Reshaping a minibinder for a Pseudomonas CHAD domain protein

The target is a CHAD domain-containing protein from Pseudomonas, and the sequence used here may be just one domain of it.

Target sequence: MPAMLDDLIAQVLTLEIKLLSCRARLEAGTDGEALHDLRINTRRLRSLLRPLRDLPAAQVLNEAAREVGALSTPLRDLEVLIVELESHGLAHLAEPRRQRLREGYLALLAAPALAQLFRVLDAWPQLLRISHREGLLVKPRKTIRKRLAKDWQRLEQALADPSHDRHRLRLLIKRVRYGGDAYPQLVETSAKAQRLLKGAQAALGKWHDRLQWLLIAEQEPDLAPRVKAWRVAMHGAEVRSDRVLDKLQASLG

Starting minibinder, 67 residues: GIKEKFREAGSTSRPVIVRLVMDHLAEHPGPSIEVLEKKREVARLALAGNTDPDEYARLFKEIDDLV

The site is a helical surface, mostly between the target's Asp6 and Glu27. It combines hydrophobic side chains, including Leu13, Ile17 and Leu20, with charged ones such as Glu16 and Asp122. The starting binder meets it mainly through helices 2 and 3.

All effects on binding described here, like the structures behind them, come from computational prediction and were not measured in a laboratory. Each mutant is made from the best design so far, called the working design, and is compared with it.

1. With R40G, does the binder become less sticky toward the target? Yes, it is predicted to be less sticky. Arg40, on binder helix 3, lies against the target's Leu13 and Glu16, forms salt bridges with Glu16 and Asp122, and hydrogen-bonds to the Asp122 backbone. The mutant has no reliably modelled binding position, probably because glycine can supply none of these side-chain contacts.

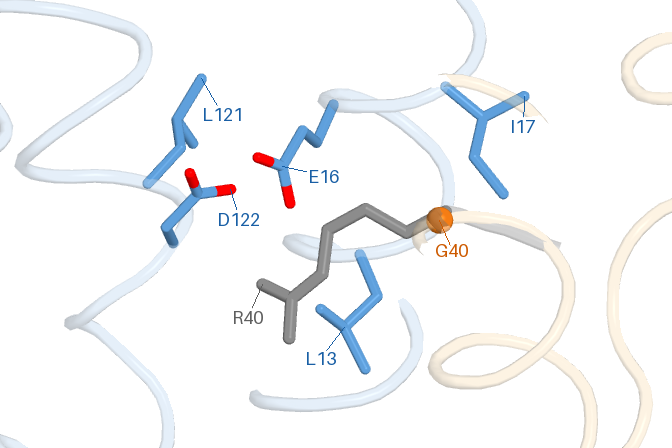
R40G, with the old side chain in gray, the new residue in orange, and target residues including Leu13, Glu16 and Asp122 in blue. Dashes in these pictures mark polar contacts in a single prediction; the text counts only contacts that most of the models share.

2. How does I33R alter the way the binder recognises the target? Predicted recognition worsens. Ile33, on binder helix 3, nestles against the target's Asp6, Ile9 and Ala10, whereas the arginine mutant cannot be placed with confidence. Although Asp6 offers an opposite charge, this partly nonpolar patch seems to prefer a compact hydrophobic side chain.

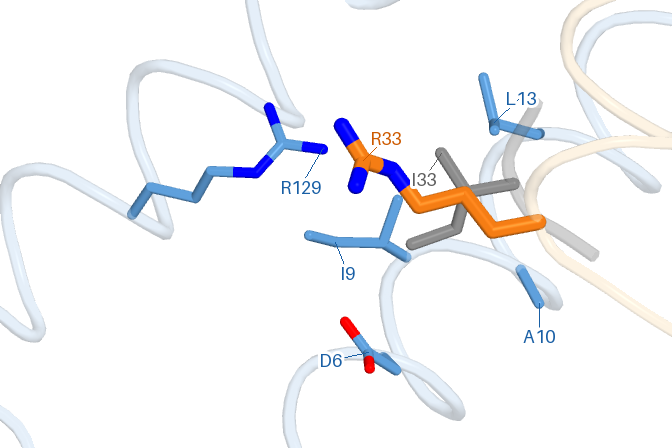
I33R beside target residues Asp6, Ile9, Ala10 and Arg129.

3. Does A43M weaken or strengthen binding? It strengthens predicted binding, and the swap enters the working design. Ala43, on binder helix 3, only grazes the target's Leu20, while methionine rests against both Leu20 and Ser21, probably filling space that alanine leaves open. The binder's Arg44 also gains contact with Leu20. In exchange, its Met22 leaves Leu20, and its Arg19 loses packing against the target's Arg25 and a hydrogen bond to Thr30.

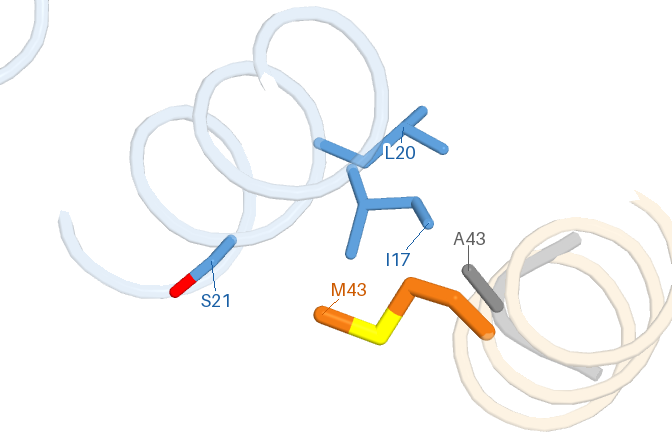
A43M beside target residues Ile17, Leu20 and Ser21.

4. Is the R44N mutant less sticky toward the target? No, it is computed to be about equally sticky, and the working design keeps Arg44. This helix 3 arginine forms salt bridges with the target's Glu16 and Asp122 and leans on Leu20, while asparagine merely brushes Leu20. Those bridges appear dispensable, perhaps because the binder's Arg40 pairs with the same two acids.

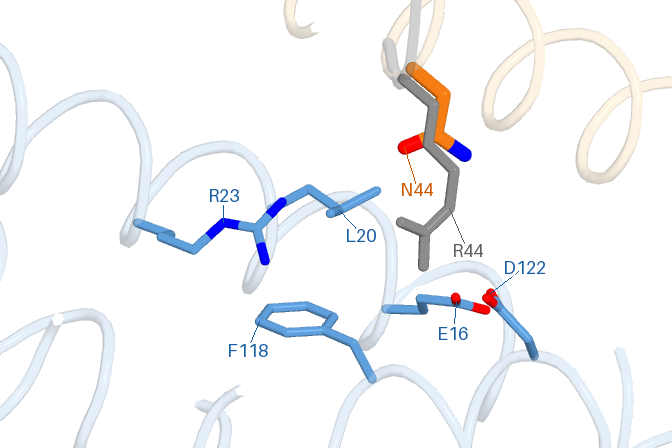
R44N beside target residues Glu16, Leu20, Arg23 and Asp122.

5. What does N50D do to recognition of the target? Predicted recognition is essentially unchanged, so the swap is not kept. Position 50 lies in a binder loop, where neither asparagine nor aspartate makes lasting contact with the target. The new negative charge presumably has little to attract or repel.

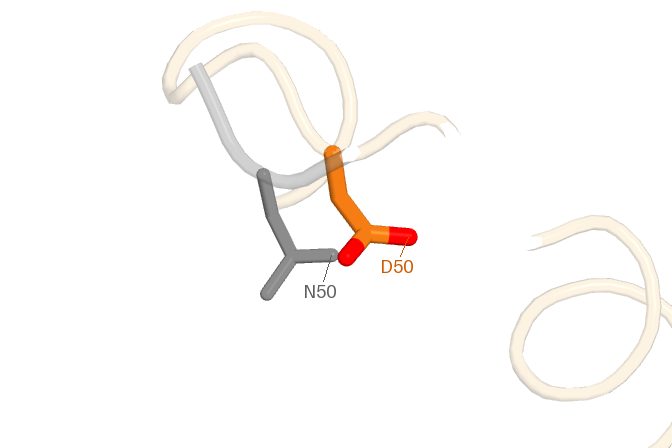
N50D, with no target residue close enough to be drawn.

6. Is binding weaker or stronger with L36F? It is predicted to be far weaker. Leu36, on binder helix 3, fits against the target's Ala10 and Leu13, but with phenylalanine no convincing complex emerges. Both side chains are hydrophobic, so the likely problem is shape: a broad, rigid ring may not fit where leucine does.

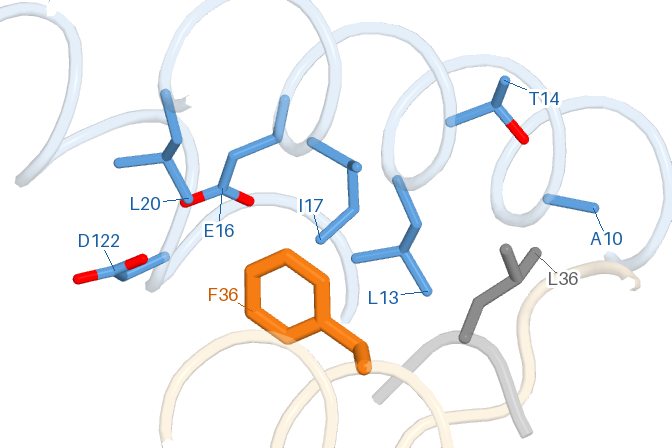
L36F beside target residues Ala10, Leu13, Thr14 and Ile17.

7. Does L47F make the binder less sticky? Yes, far less sticky in the prediction. Leu47, on binder helix 3, sits against the target's Leu20 and Ala24, and the phenylalanine mutant finds no dependable position on the target. A small residue like Ala24 lets helices approach closely, which may leave too little room for an aromatic ring.

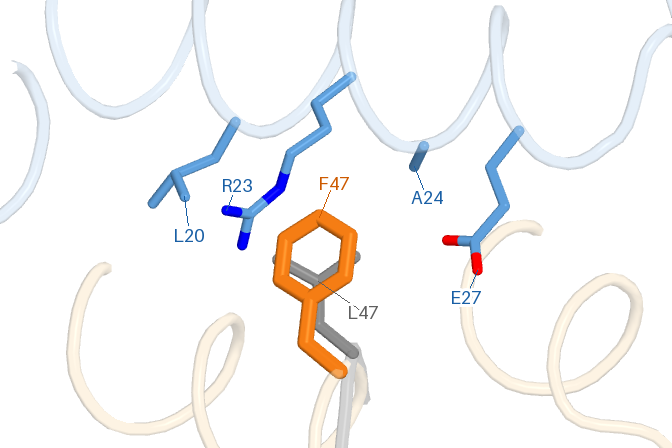
L47F beside target residues Leu20, Arg23, Ala24 and Glu27.

8. How does recognition change with L36I? Modelled recognition worsens greatly. The binder's Leu36 contacts the target's Ala10 and Leu13, while isoleucine leaves the whole docking uncertain. The two residues have the same atoms, but isoleucine branches nearer the backbone. This suggests that matching leucine's size and greasiness is not enough without its geometry.

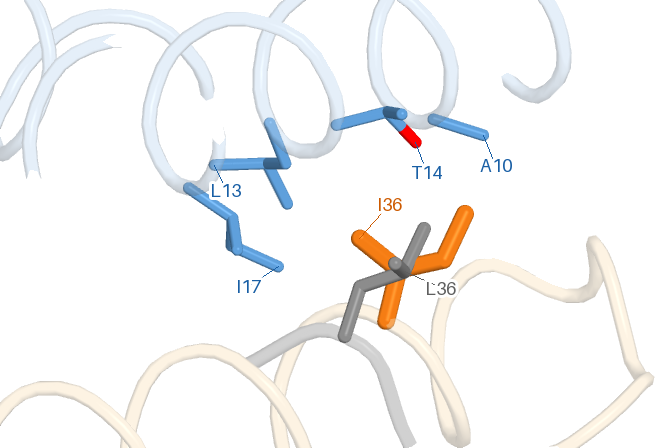
L36I beside target residues Ala10, Leu13, Thr14 and Ile17.

9. Does R40A loosen or tighten the binder's hold? The predicted hold loosens sharply. In the working design, Arg40 lies along the target's Leu13, Glu16 and Ile17 and pairs its charge with Glu16 and Asp122. Alanine yields no trustworthy bound arrangement. Since alanine, unlike glycine, favors helices, the missing arginine side chain is a likelier explanation for both mutants than a floppy backbone.

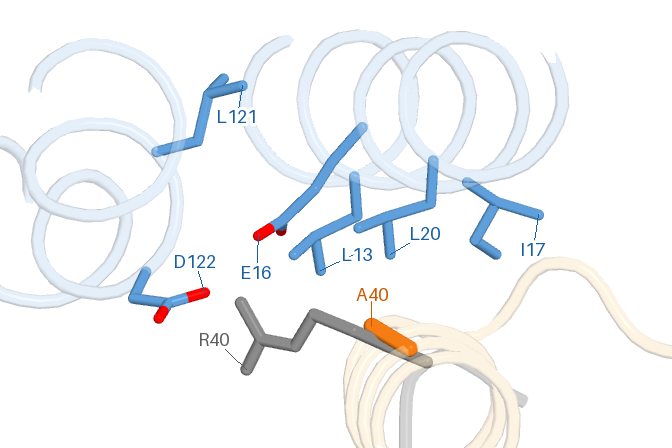
R40A beside target residues Leu13, Glu16, Ile17 and Asp122.

10. With R14N, does the binder lose stickiness? Yes, it is expected to be less sticky. Arg14, on binder helix 2, forms a salt bridge with the target's Glu27 at one end of the site. The shorter, neutral asparagine keeps no regular contact with the target, which suggests that this outlying charge pair is useful.

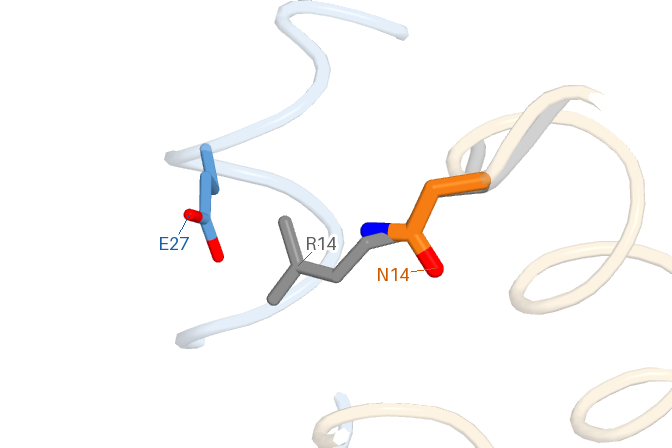
R14N beside target residue Glu27.

11. How does L36M affect recognition of the target? Computed recognition becomes much worse. The fit of the binder's Leu36 against the target's Ala10 and Leu13 gives way to a complex that cannot be modelled with confidence. Methionine is hydrophobic but unbranched and flexible, so it may fail to reproduce leucine's compact, forked tip.

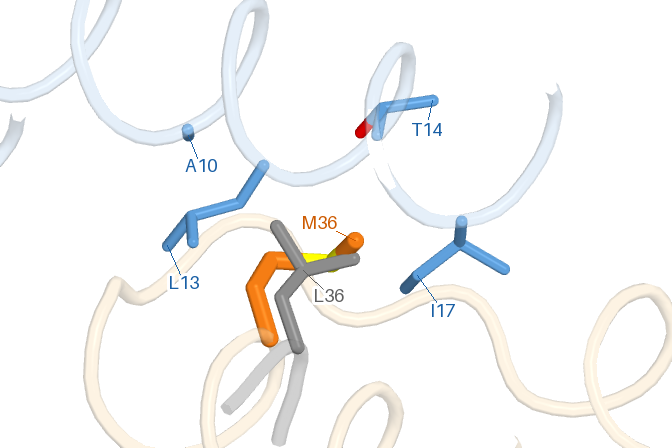
L36M beside target residues Ala10, Leu13, Thr14 and Ile17.

12. Does T51K weaken or strengthen binding? It strengthens modelled binding and joins A43M in the working design. Position 51 is in a binder loop, and neither threonine nor lysine touches the target consistently. The swap adds a positive charge, but the contacts do not explain the gain.

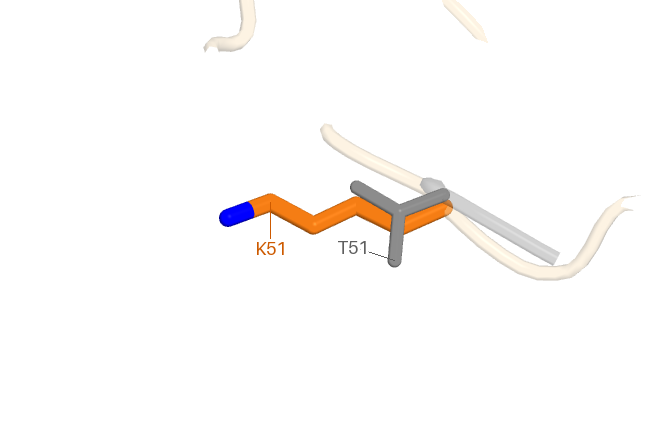
T51K, with no target residue close enough to be drawn.

13. Is the binder less sticky with R40Y? Yes, its predicted stickiness falls steeply. The binder's Arg40 rests on the target's Glu16 and bridges to both Glu16 and Asp122, whereas the tyrosine mutant has no well-defined placement. Tyrosine offers bulk and a hydroxyl group, but like glycine and alanine it lacks the positive charge that these acids seem to call for.

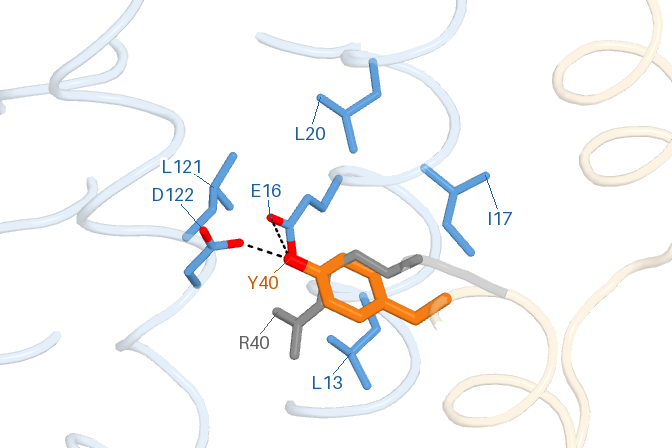
R40Y beside target residues Leu13, Glu16, Leu121 and Asp122.

14. What happens to recognition with L36Q? It is predicted to worsen severely. Where the binder's Leu36 covers the target's Ala10 and Leu13, glutamine produces no credible docking. Burying its polar amide against these nonpolar side chains would probably cost hydrogen bonds to water without replacing them.

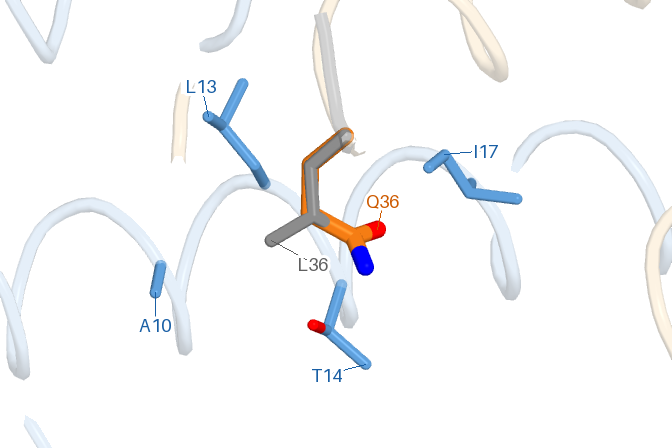
L36Q laid onto the earlier design's pose, beside target residues Ala10, Leu13, Thr14 and Ile17.

15. Does L36M weaken or strengthen binding now that the working design carries Lys51? It again weakens predicted binding greatly. Leucine still meets the target's Ala10 and Leu13, and methionine again leaves the binder's position unresolved. The loop swap does not appear to relax the requirements at position 36.

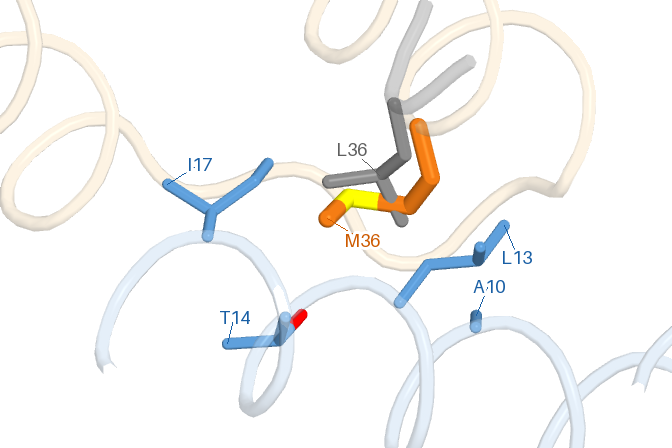
L36M with the target's Ala10, Leu13, Thr14 and Ile17.

16. Does L36K leave the binder less sticky? Yes, it is modelled as much less sticky. Lysine replaces the binder leucine that sits on the target's Ala10 and Leu13, and no reliable complex results. It lacks leucine's shape, and burying its charge on a nonpolar patch would likely add a further cost.

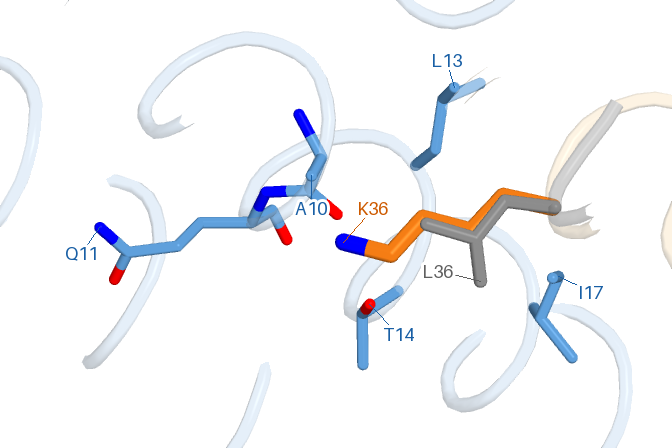
L36K laid onto the earlier design's pose, beside target residues Ala10, Gln11, Leu13, Thr14 and Ile17.

17. How does R44E alter recognition? Predicted recognition is far worse. The binder's Arg44 pairs with the target's Glu16 and Asp122 and touches Leu20, though it also lies near the target's positive Arg23. Glutamate instead puts a negative charge beside both acids. Because neutral asparagine gives up the same salt bridges with little effect, repulsion is the likely cause.

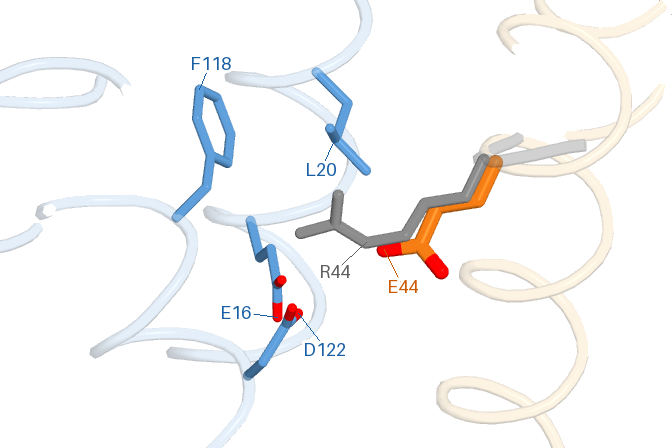
R44E beside target residues Glu16, Leu20, Phe118 and Asp122.

18. Is binding weaker or stronger with E55L? It is predicted to be far stronger, and the swap is kept. Position 55, on binder helix 4, makes no sustained target contact as either glutamate or leucine. Elsewhere, the binder's Val18, Met22 and Leu25 gain contacts with the target's Ser21, Lys18 and Thr14, respectively, while its Met22 and Glu37 lose those with the target's Arg25 and Leu13. Leucine may act indirectly, by changing how the binder's helices settle together.

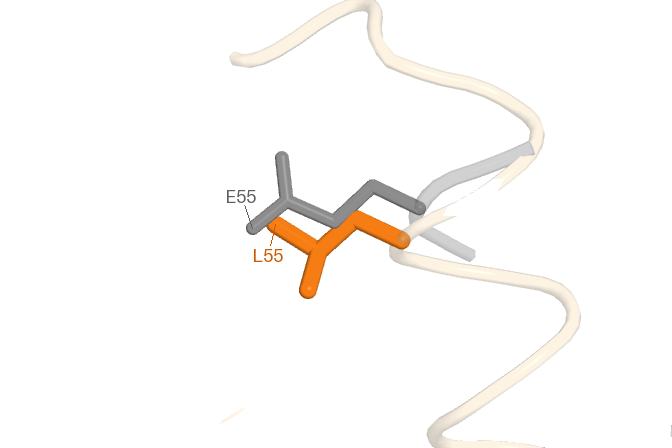
E55L, with no target residue close enough to be drawn.

The best design overall is A43M/T51K/E55L. It is predicted to bind far better than the starting design, and its interface is modelled with confidence.

Final sequence: GIKEKFREAGSTSRPVIVRLVMDHLAEHPGPSIEVLEKKREVMRLALAGNKDPDLYARLFKEIDDLV

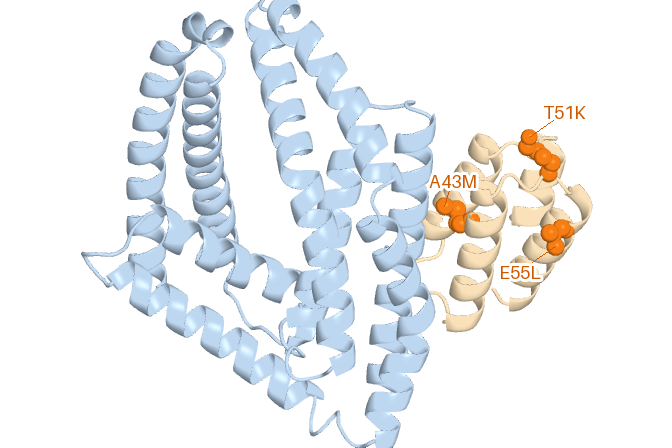
The whole final complex, with the target pale blue, the binder pale orange and the A43M/T51K/E55L side chains as orange spheres.

What, then, does this target want from a binder? The predictions favor a hydrophobic stripe along binder helix 3, with Ile33, Leu36, Met43 and Leu47 covering the target from Ile9 to Ala24. Position 36 appears to need leucine's particular shape, since phenylalanine, isoleucine, methionine, glutamine and lysine all fare far worse. Position 43 benefits from methionine's reach, while arginine at 33 and phenylalanine at 47 are best avoided.

Among the charges, the predictions favor binder Arg40 facing the target's Glu16 and Asp122, and binder Arg14 facing its Glu27. Binder position 44 accepts arginine or neutral asparagine, but an acid there is strongly disfavored. Val18, Met22 and Leu25 on binder helix 2 complete the modelled interface, although no swap tests them directly. The predictions also favor Lys51 and Leu55 in the binder, so positions without steady target contact deserve attention too.